Substitutions in a nanobody against an ArsR/SmtB family transcription factor

The target is an ArsR/SmtB family transcription factor from Paenibacillus, possibly a single domain of it: MCTNTLVNQITLLTLAGPNRSNIVELLKKAPKSVREIVKALSISQPHVSRHLRILSEAGIVRSRSKAQLRIYLSLKRSRSF

The starting nanobody, numbered sequentially along its chain, is: EVQLVESGGGLVQPGGSLRLSCAASGSISTILDMAWYRQAPGKGRELVAGITVDGETVYADSVKGRFTISRDNAKNTLYLQMNSLRPEDTAVYYCAFLIDDDSVDEIRLYWGQGTLVTVSS

Predicted structure:
């Protein structure tokens, strides 16, 4: 009930756009801070932060660290089925 | 609190055009992704077009080149320009907004009530 609502609603456009998709591909290679993502992809910092928040709520990335954002990609939601 | 209202649907001949609008009202913090979905009679709801928080667009293959999604952030309004309409585009069209509600620190998905588009000769 609550779990279904959270997952389905948050994944509306999760990996649809090139910018958000490119952030995920970048983070598959290594953890990066927001500033490093901004530099690598030329996406504004506010937009990068919003993409990361959406991806985090969808369970695709997570952050860890007090001083630097470190992001990991979760593969538990594979579409192999 | 947040309400989405679609408009612009109607009856149109094949090859015709319609422009759908979806306006958000209420206490709105930050609108993130926006999308149009549609549901034809007896079928499930499917994505038609989406626009991300930074303006990137995605389209269902069946509408590419005919439909254009856009957003006006100052008016909290989403648009769908539908050209070269076909009978198979007949459906109820729904808008959906993903909204970051700072007051409760939650991202929530809101849906409109739908607007009917009928393409018939």
């Amino acid at each position: 009930m609550c779990t279904n609502t959270l997952v389905n609603q948050i994944t509306l456009l999760t990996l649809a756009g090139p910018n958000r998709s490119n952030i995920v591909e970048l983070l598959k290679k290594a953890p990066k801070s927001v500033r490093e993502i901004v530099k690598a992809l030329s996406i504004s910092q506010p937009h990068v932060s919003r993409h990361l928040r959406i991806l985090s709520e969808a369970g695709i990335v997570r952050s860890r660290s007090k001083a630097q954002l470190r992001i990991y990609l979760s593969l538990k939601r594979s579409r192999s089925f | 609190e947040v309400q989405l209202v679609e408009s612009g649907g109607g009856l149109v001949q094949p090859g015709g055009s319609l422009r759908l609008s979806c306006a958000a009202s209420g206490s709105i913090s930050t609108i993130l992704d926006m999308a149009w979905y549609r549901q034809a009679p007896g079928k499930g709801r499917e994505l038609v077009a989406g626009i991300t928080v930074d303006g990137e667009t995605v389209y269902a293959d069946s509408v590419k080149g005919r439909f254009t999604i856009s957003r006006d952030n100052a008016k909290n309004t989403l648009y769908l320009q539908m050209n070269s309409l076909r009978p198979e585009d007949t459906a109820v069209y729904y808008c959906a907004f993903l909204i970051d509600d700072d007051s409760v620190d939650e991202i929530r998905l809101y849906w409109g009530q739908g607007t009917l588009v009928t393409v018939s000769s």

All structures and binding outcomes here are computed predictions, not laboratory measurements.

Once D105G is made in CDR3, the binder is predicted to grip the target about as tightly as the parent sequence, the best design so far. Asp105 forms a salt bridge with the target's Arg53, whereas glycine only grazes that arginine, and the pose shifts. The bridge appears dispensable, and the parent stays unchanged.

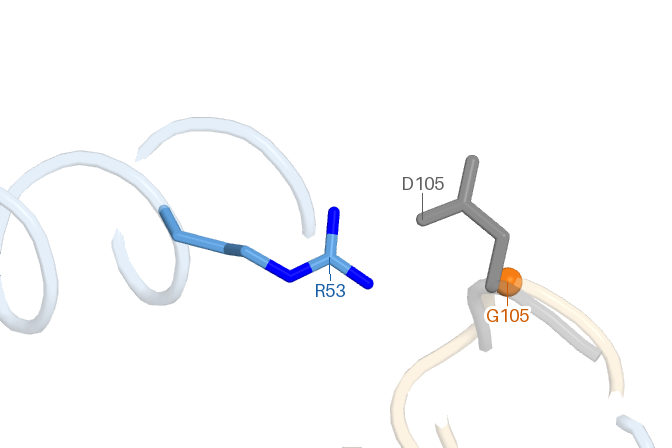
D105G beside the target's Arg53, with the old side chain in gray, the new one in orange and target residues in blue. These views use one predicted model apiece and draw its polar contacts as dashes; the text follows the consensus of the predictions, so the two can differ.

Per the model, V53F in CDR2 moves binding sharply upward. Valine rests against the target's Arg50 alone, while phenylalanine reaches His47, Arg50, His51 and Ile54. The large ring probably covers helix surface that valine leaves open, outweighing the packing lost between the binder's Asp54 and the target's His51, and between the binder's Asp100 and the target's Arg53. This variant becomes the parent sequence.

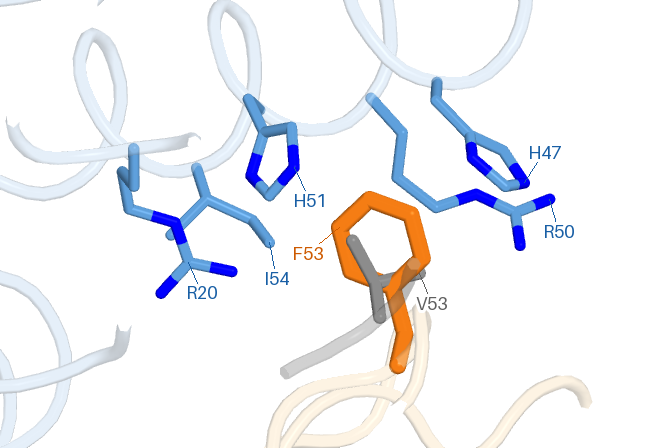
V53F with the target's Arg20, His47, Arg50, His51 and Ile54.

The CDR3 variant I107R is expected to bind more loosely than the parent. Ile107 lies against the target's Arg53, Ile54 and Glu57. Arginine gains a salt bridge to Glu57, but loses Ile54 and brings its positive charge close to Arg53. Repulsion and lost nonpolar contact plausibly cost more than the new bridge returns, so isoleucine stays.

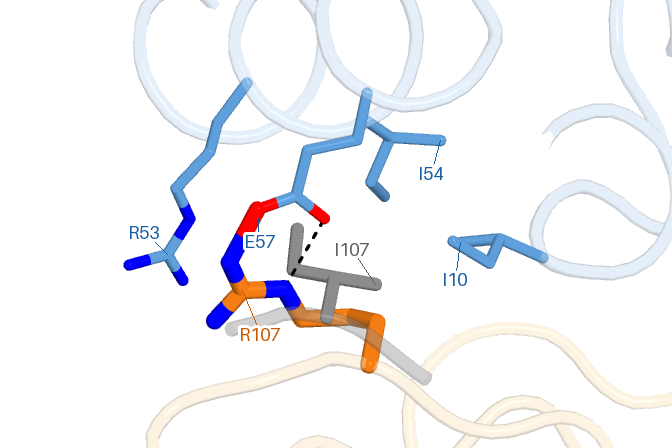
I107R with the target's Ile10, Arg53, Ile54 and Glu57.

With L32I in CDR1, the predicted grip is much the same as the parent's. Leucine meets the target's Arg50 and Ile54, and isoleucine keeps only Ile54, while the binder's Leu109 picks up the target's Thr11. Either nonpolar shape seems acceptable here, and leucine is retained.

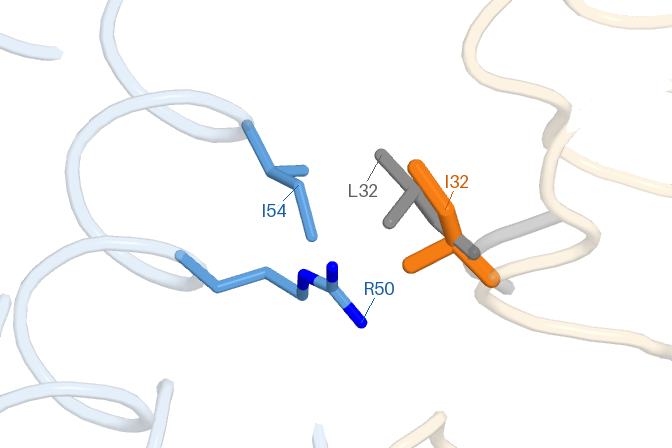
L32I with the target's Arg50 and Ile54.

Modelled binding after I107A moves downward. Alanine makes a backbone hydrogen bond to the target's Glu57, but gives up isoleucine's packing against Arg53, Ile54 and Glu57. No charge is introduced this time, which suggests that the nonpolar bulk of Ile107 matters in itself. The substitution is dropped.

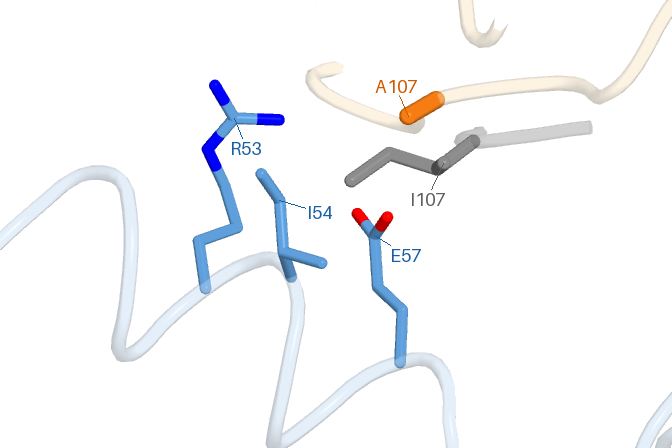
I107A with the target's Arg53, Ile54 and Glu57.

L109M, in CDR3, gives a binder predicted to be on par with the parent. Leu109 only brushes the target's Thr5 and Asn8, and the more flexible methionine settles against Thr11. That contact brings no evident benefit, so it is not carried forward.

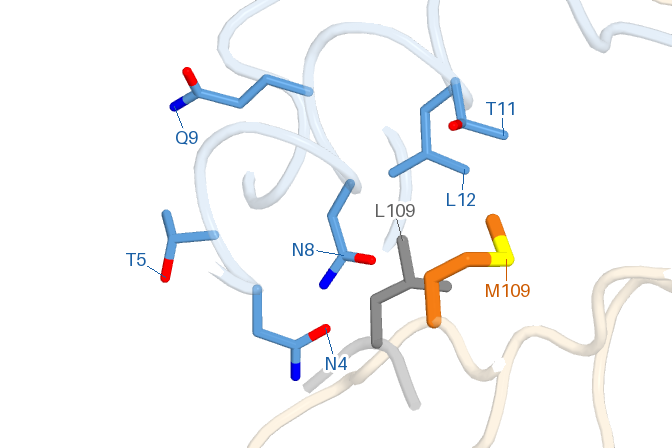
L109M near the target's Thr5, Asn8, Gln9 and Thr11.

Once D54N is made in CDR2, the binder is expected to hold the target more loosely than the parent does. Asp54 hydrogen-bonds to the target's Asn19 and His51 and leans on His47. Asparagine keeps only the His47 contact, though the binder's Leu109 gains one with the target's Thr11. The amide is similar in size, but it removes the charge and turns an acceptor into a donor, which may explain the lost bonds. Aspartate stays.

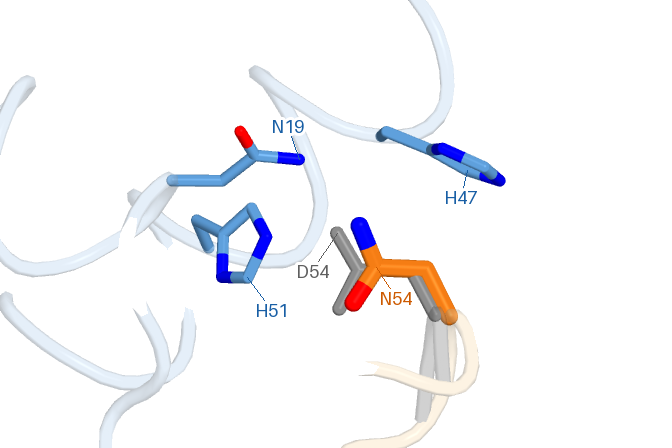
D54N with the target's Asn19, His47 and His51.

By the model's estimate, D105V moves binding neither up nor down. Valine gives up the salt bridge and hardly reaches the target's Arg53. As with glycine, the loss seems to cost little, perhaps because the binder's Asp100 also pairs with that arginine. The parent is kept.

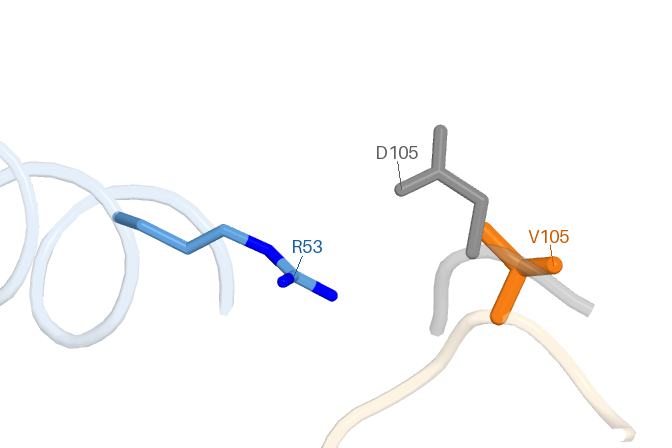
D105V beside the target's Arg53.

The F53H variant comes out as a weaker predicted binder than the parent. Histidine preserves phenylalanine's contacts with the target's His47, Arg50 and His51 and adds a hydrogen bond to the His47 backbone, but it loses Ile54. A smaller, more polar ring apparently suits this partly nonpolar surface less well, so Phe53 remains.

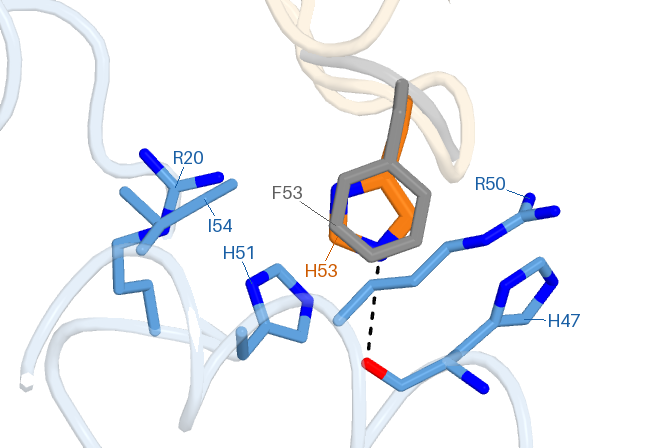
F53H with the target's Arg20, His47, Arg50, His51 and Ile54.

With T52S in CDR2, the modelled grip loosens relative to the parent. Threonine lightly touches the target's Gly17 and Arg20, and serine just as lightly touches Leu15 and Arg20. These contacts do not explain the decline, although threonine's methyl group might help hold the loop's shape. Threonine is retained.

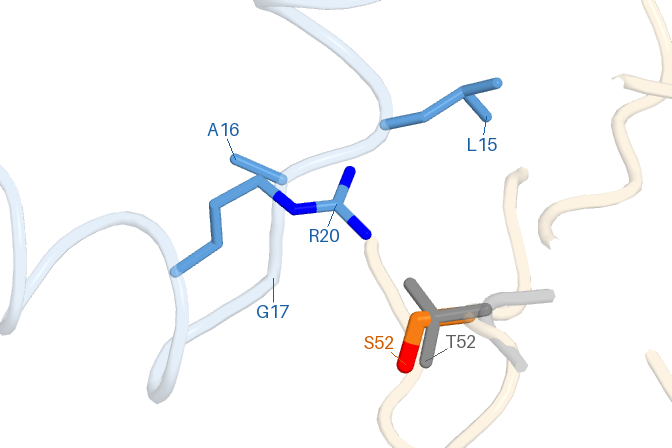
T52S near the target's Leu15, Ala16, Gly17 and Arg20.

Per the model, D33E in CDR1 lowers binding. Both acids form a salt bridge with the target's Arg20, and glutamate also rests against Leu15. The contacts alone give no reason for the drop; possibly the longer side chain reaches Arg20 only with some strain. Asp33 stays.

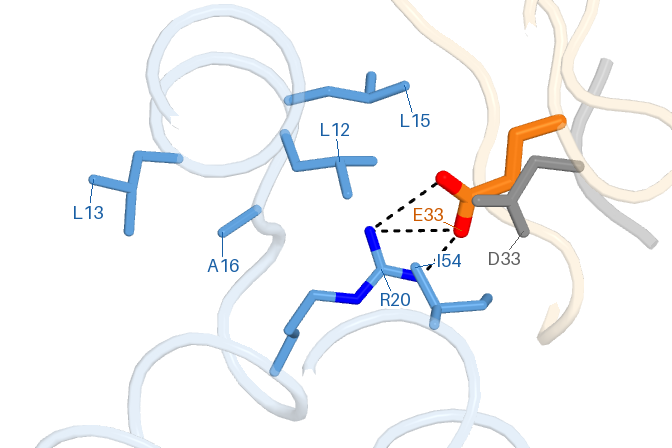
D33E with the target's Leu13, Leu15, Arg20 and their neighbors.

The L109P variant is predicted to bind more tightly than the parent. Where leucine skims the target's Thr5 and Asn8, proline sits against Leu6 and Gln9. Elsewhere in the binder, Asp33 gains a hydrogen bond to the backbone of the target's Leu15, Thr52 meets that same leucine, and framework Tyr37 meets the target's Leu13, while Leu98 loses the target's Ile54. Proline restricts the backbone in a way that leucine and methionine do not, so it may help seat CDR3 against the start of the target chain. This variant becomes the parent sequence, now carrying V53F/L109P.

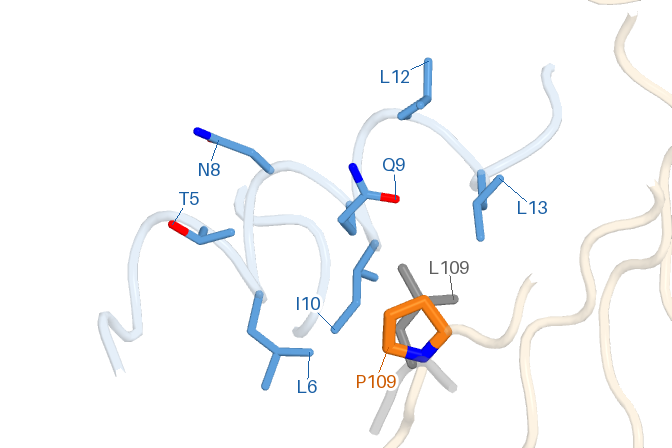
L109P with the target's Leu6, Gln9 and surrounding residues.

Once D33N is made, the binder is predicted to grip far more loosely than the parent. Asp33 contacts the target's Leu15, hydrogen-bonds to its backbone and forms the salt bridge with Arg20. With asparagine, the model finds no reliable binding arrangement, so its contacts cannot be read. Together with D33E, this suggests that the position needs both a negative charge and a short reach. Aspartate is kept.

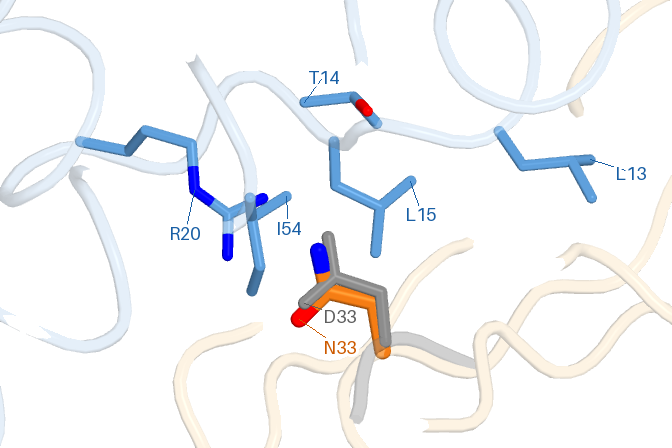
D33N, with the variant laid onto the parent's pose, near the target's Leu13, Leu15 and Arg20.

Computed binding after F53I falls below the parent's. Isoleucine keeps the target's Arg50, His51 and Ile54 but misses His47. In addition, the binder's Asp54 gains packing with the target's Asn19, and the binder's Leu32 loses the target's Arg50. Of the four residues tried at position 53, only phenylalanine spans both His47 and Ile54, which probably explains its advantage, and it stays.

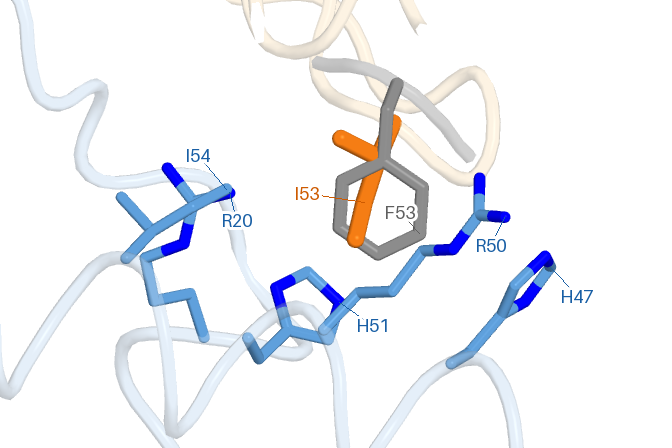
F53I with the target's Arg20, His47, Arg50, His51 and Ile54.

F97W, at the base of CDR3, is expected to bind on a level with the parent. Both rings make only glancing contact with the target's Leu13, so the extra bulk seems to find nothing to engage. Phenylalanine is retained.

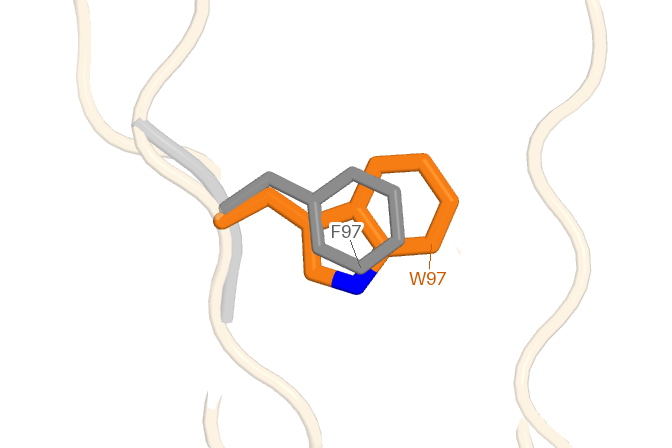
F97W, with no target residue close enough to be drawn.

With D105Y, the binder is predicted to hold on about as firmly as the parent. Tyrosine keeps a backbone hydrogen bond to the target's Arg53 and trades aspartate's salt bridge for packing against that arginine. Glycine, valine and tyrosine all leave predicted binding about level, suggesting a tolerant position, and the parent is unchanged.

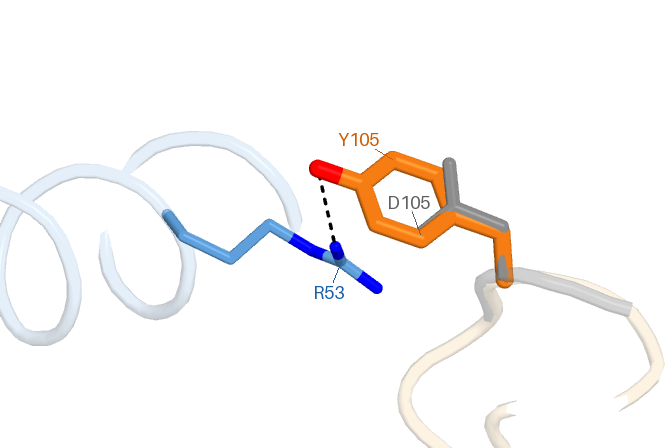
D105Y beside the target's Arg53.

The best design overall is V53F/L109P, with a confidently modelled interface and predicted binding far stronger than that of the starting nanobody: EVQLVESGGGLVQPGGSLRLSCAASGSISTILDMAWYRQAPGKGRELVAGITFDGETVYADSVKGRFTISRDNAKNTLYLQMNSLRPEDTAVYYCAFLIDDDSVDEIRPYWGQGTLVTVSS

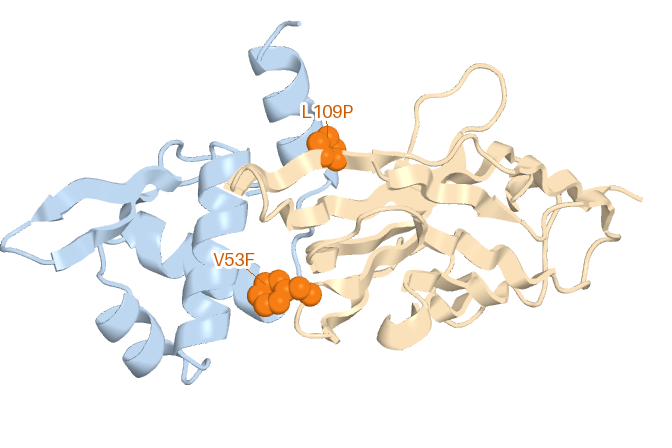
The whole final complex, with the target in pale blue, the binder in pale orange and the side chains that differ from the start as orange spheres.

Along the target helix running through His47 to Glu57, the predictions favor well-fitted nonpolar side chains. Binder position 53 does best with a large nonpolar ring spanning the target's His47 to Ile54, and position 107 with isoleucine against the target's Arg53, Ile54 and Glu57. Near the target's Leu6 and Gln9, proline is preferred at binder position 109. The binder's Tyr37, Ala96, Leu98 and Trp111 also gather around the target's Leu13, though their individual contributions are untested.

Around the target's Asn19 and Arg20, the predictions favor short acidic side chains: binder Asp33 for Arg20, and binder Asp54 for Asn19 and His51, with threonine kept at binder position 52. They argue against turning either aspartate into an amide, lengthening Asp33, shrinking Phe53 or Ile107, or placing a positive charge at 107 beside the target's Arg53. Binder positions 32, 97 and 105 tolerate the substitutions tried without any predicted gain.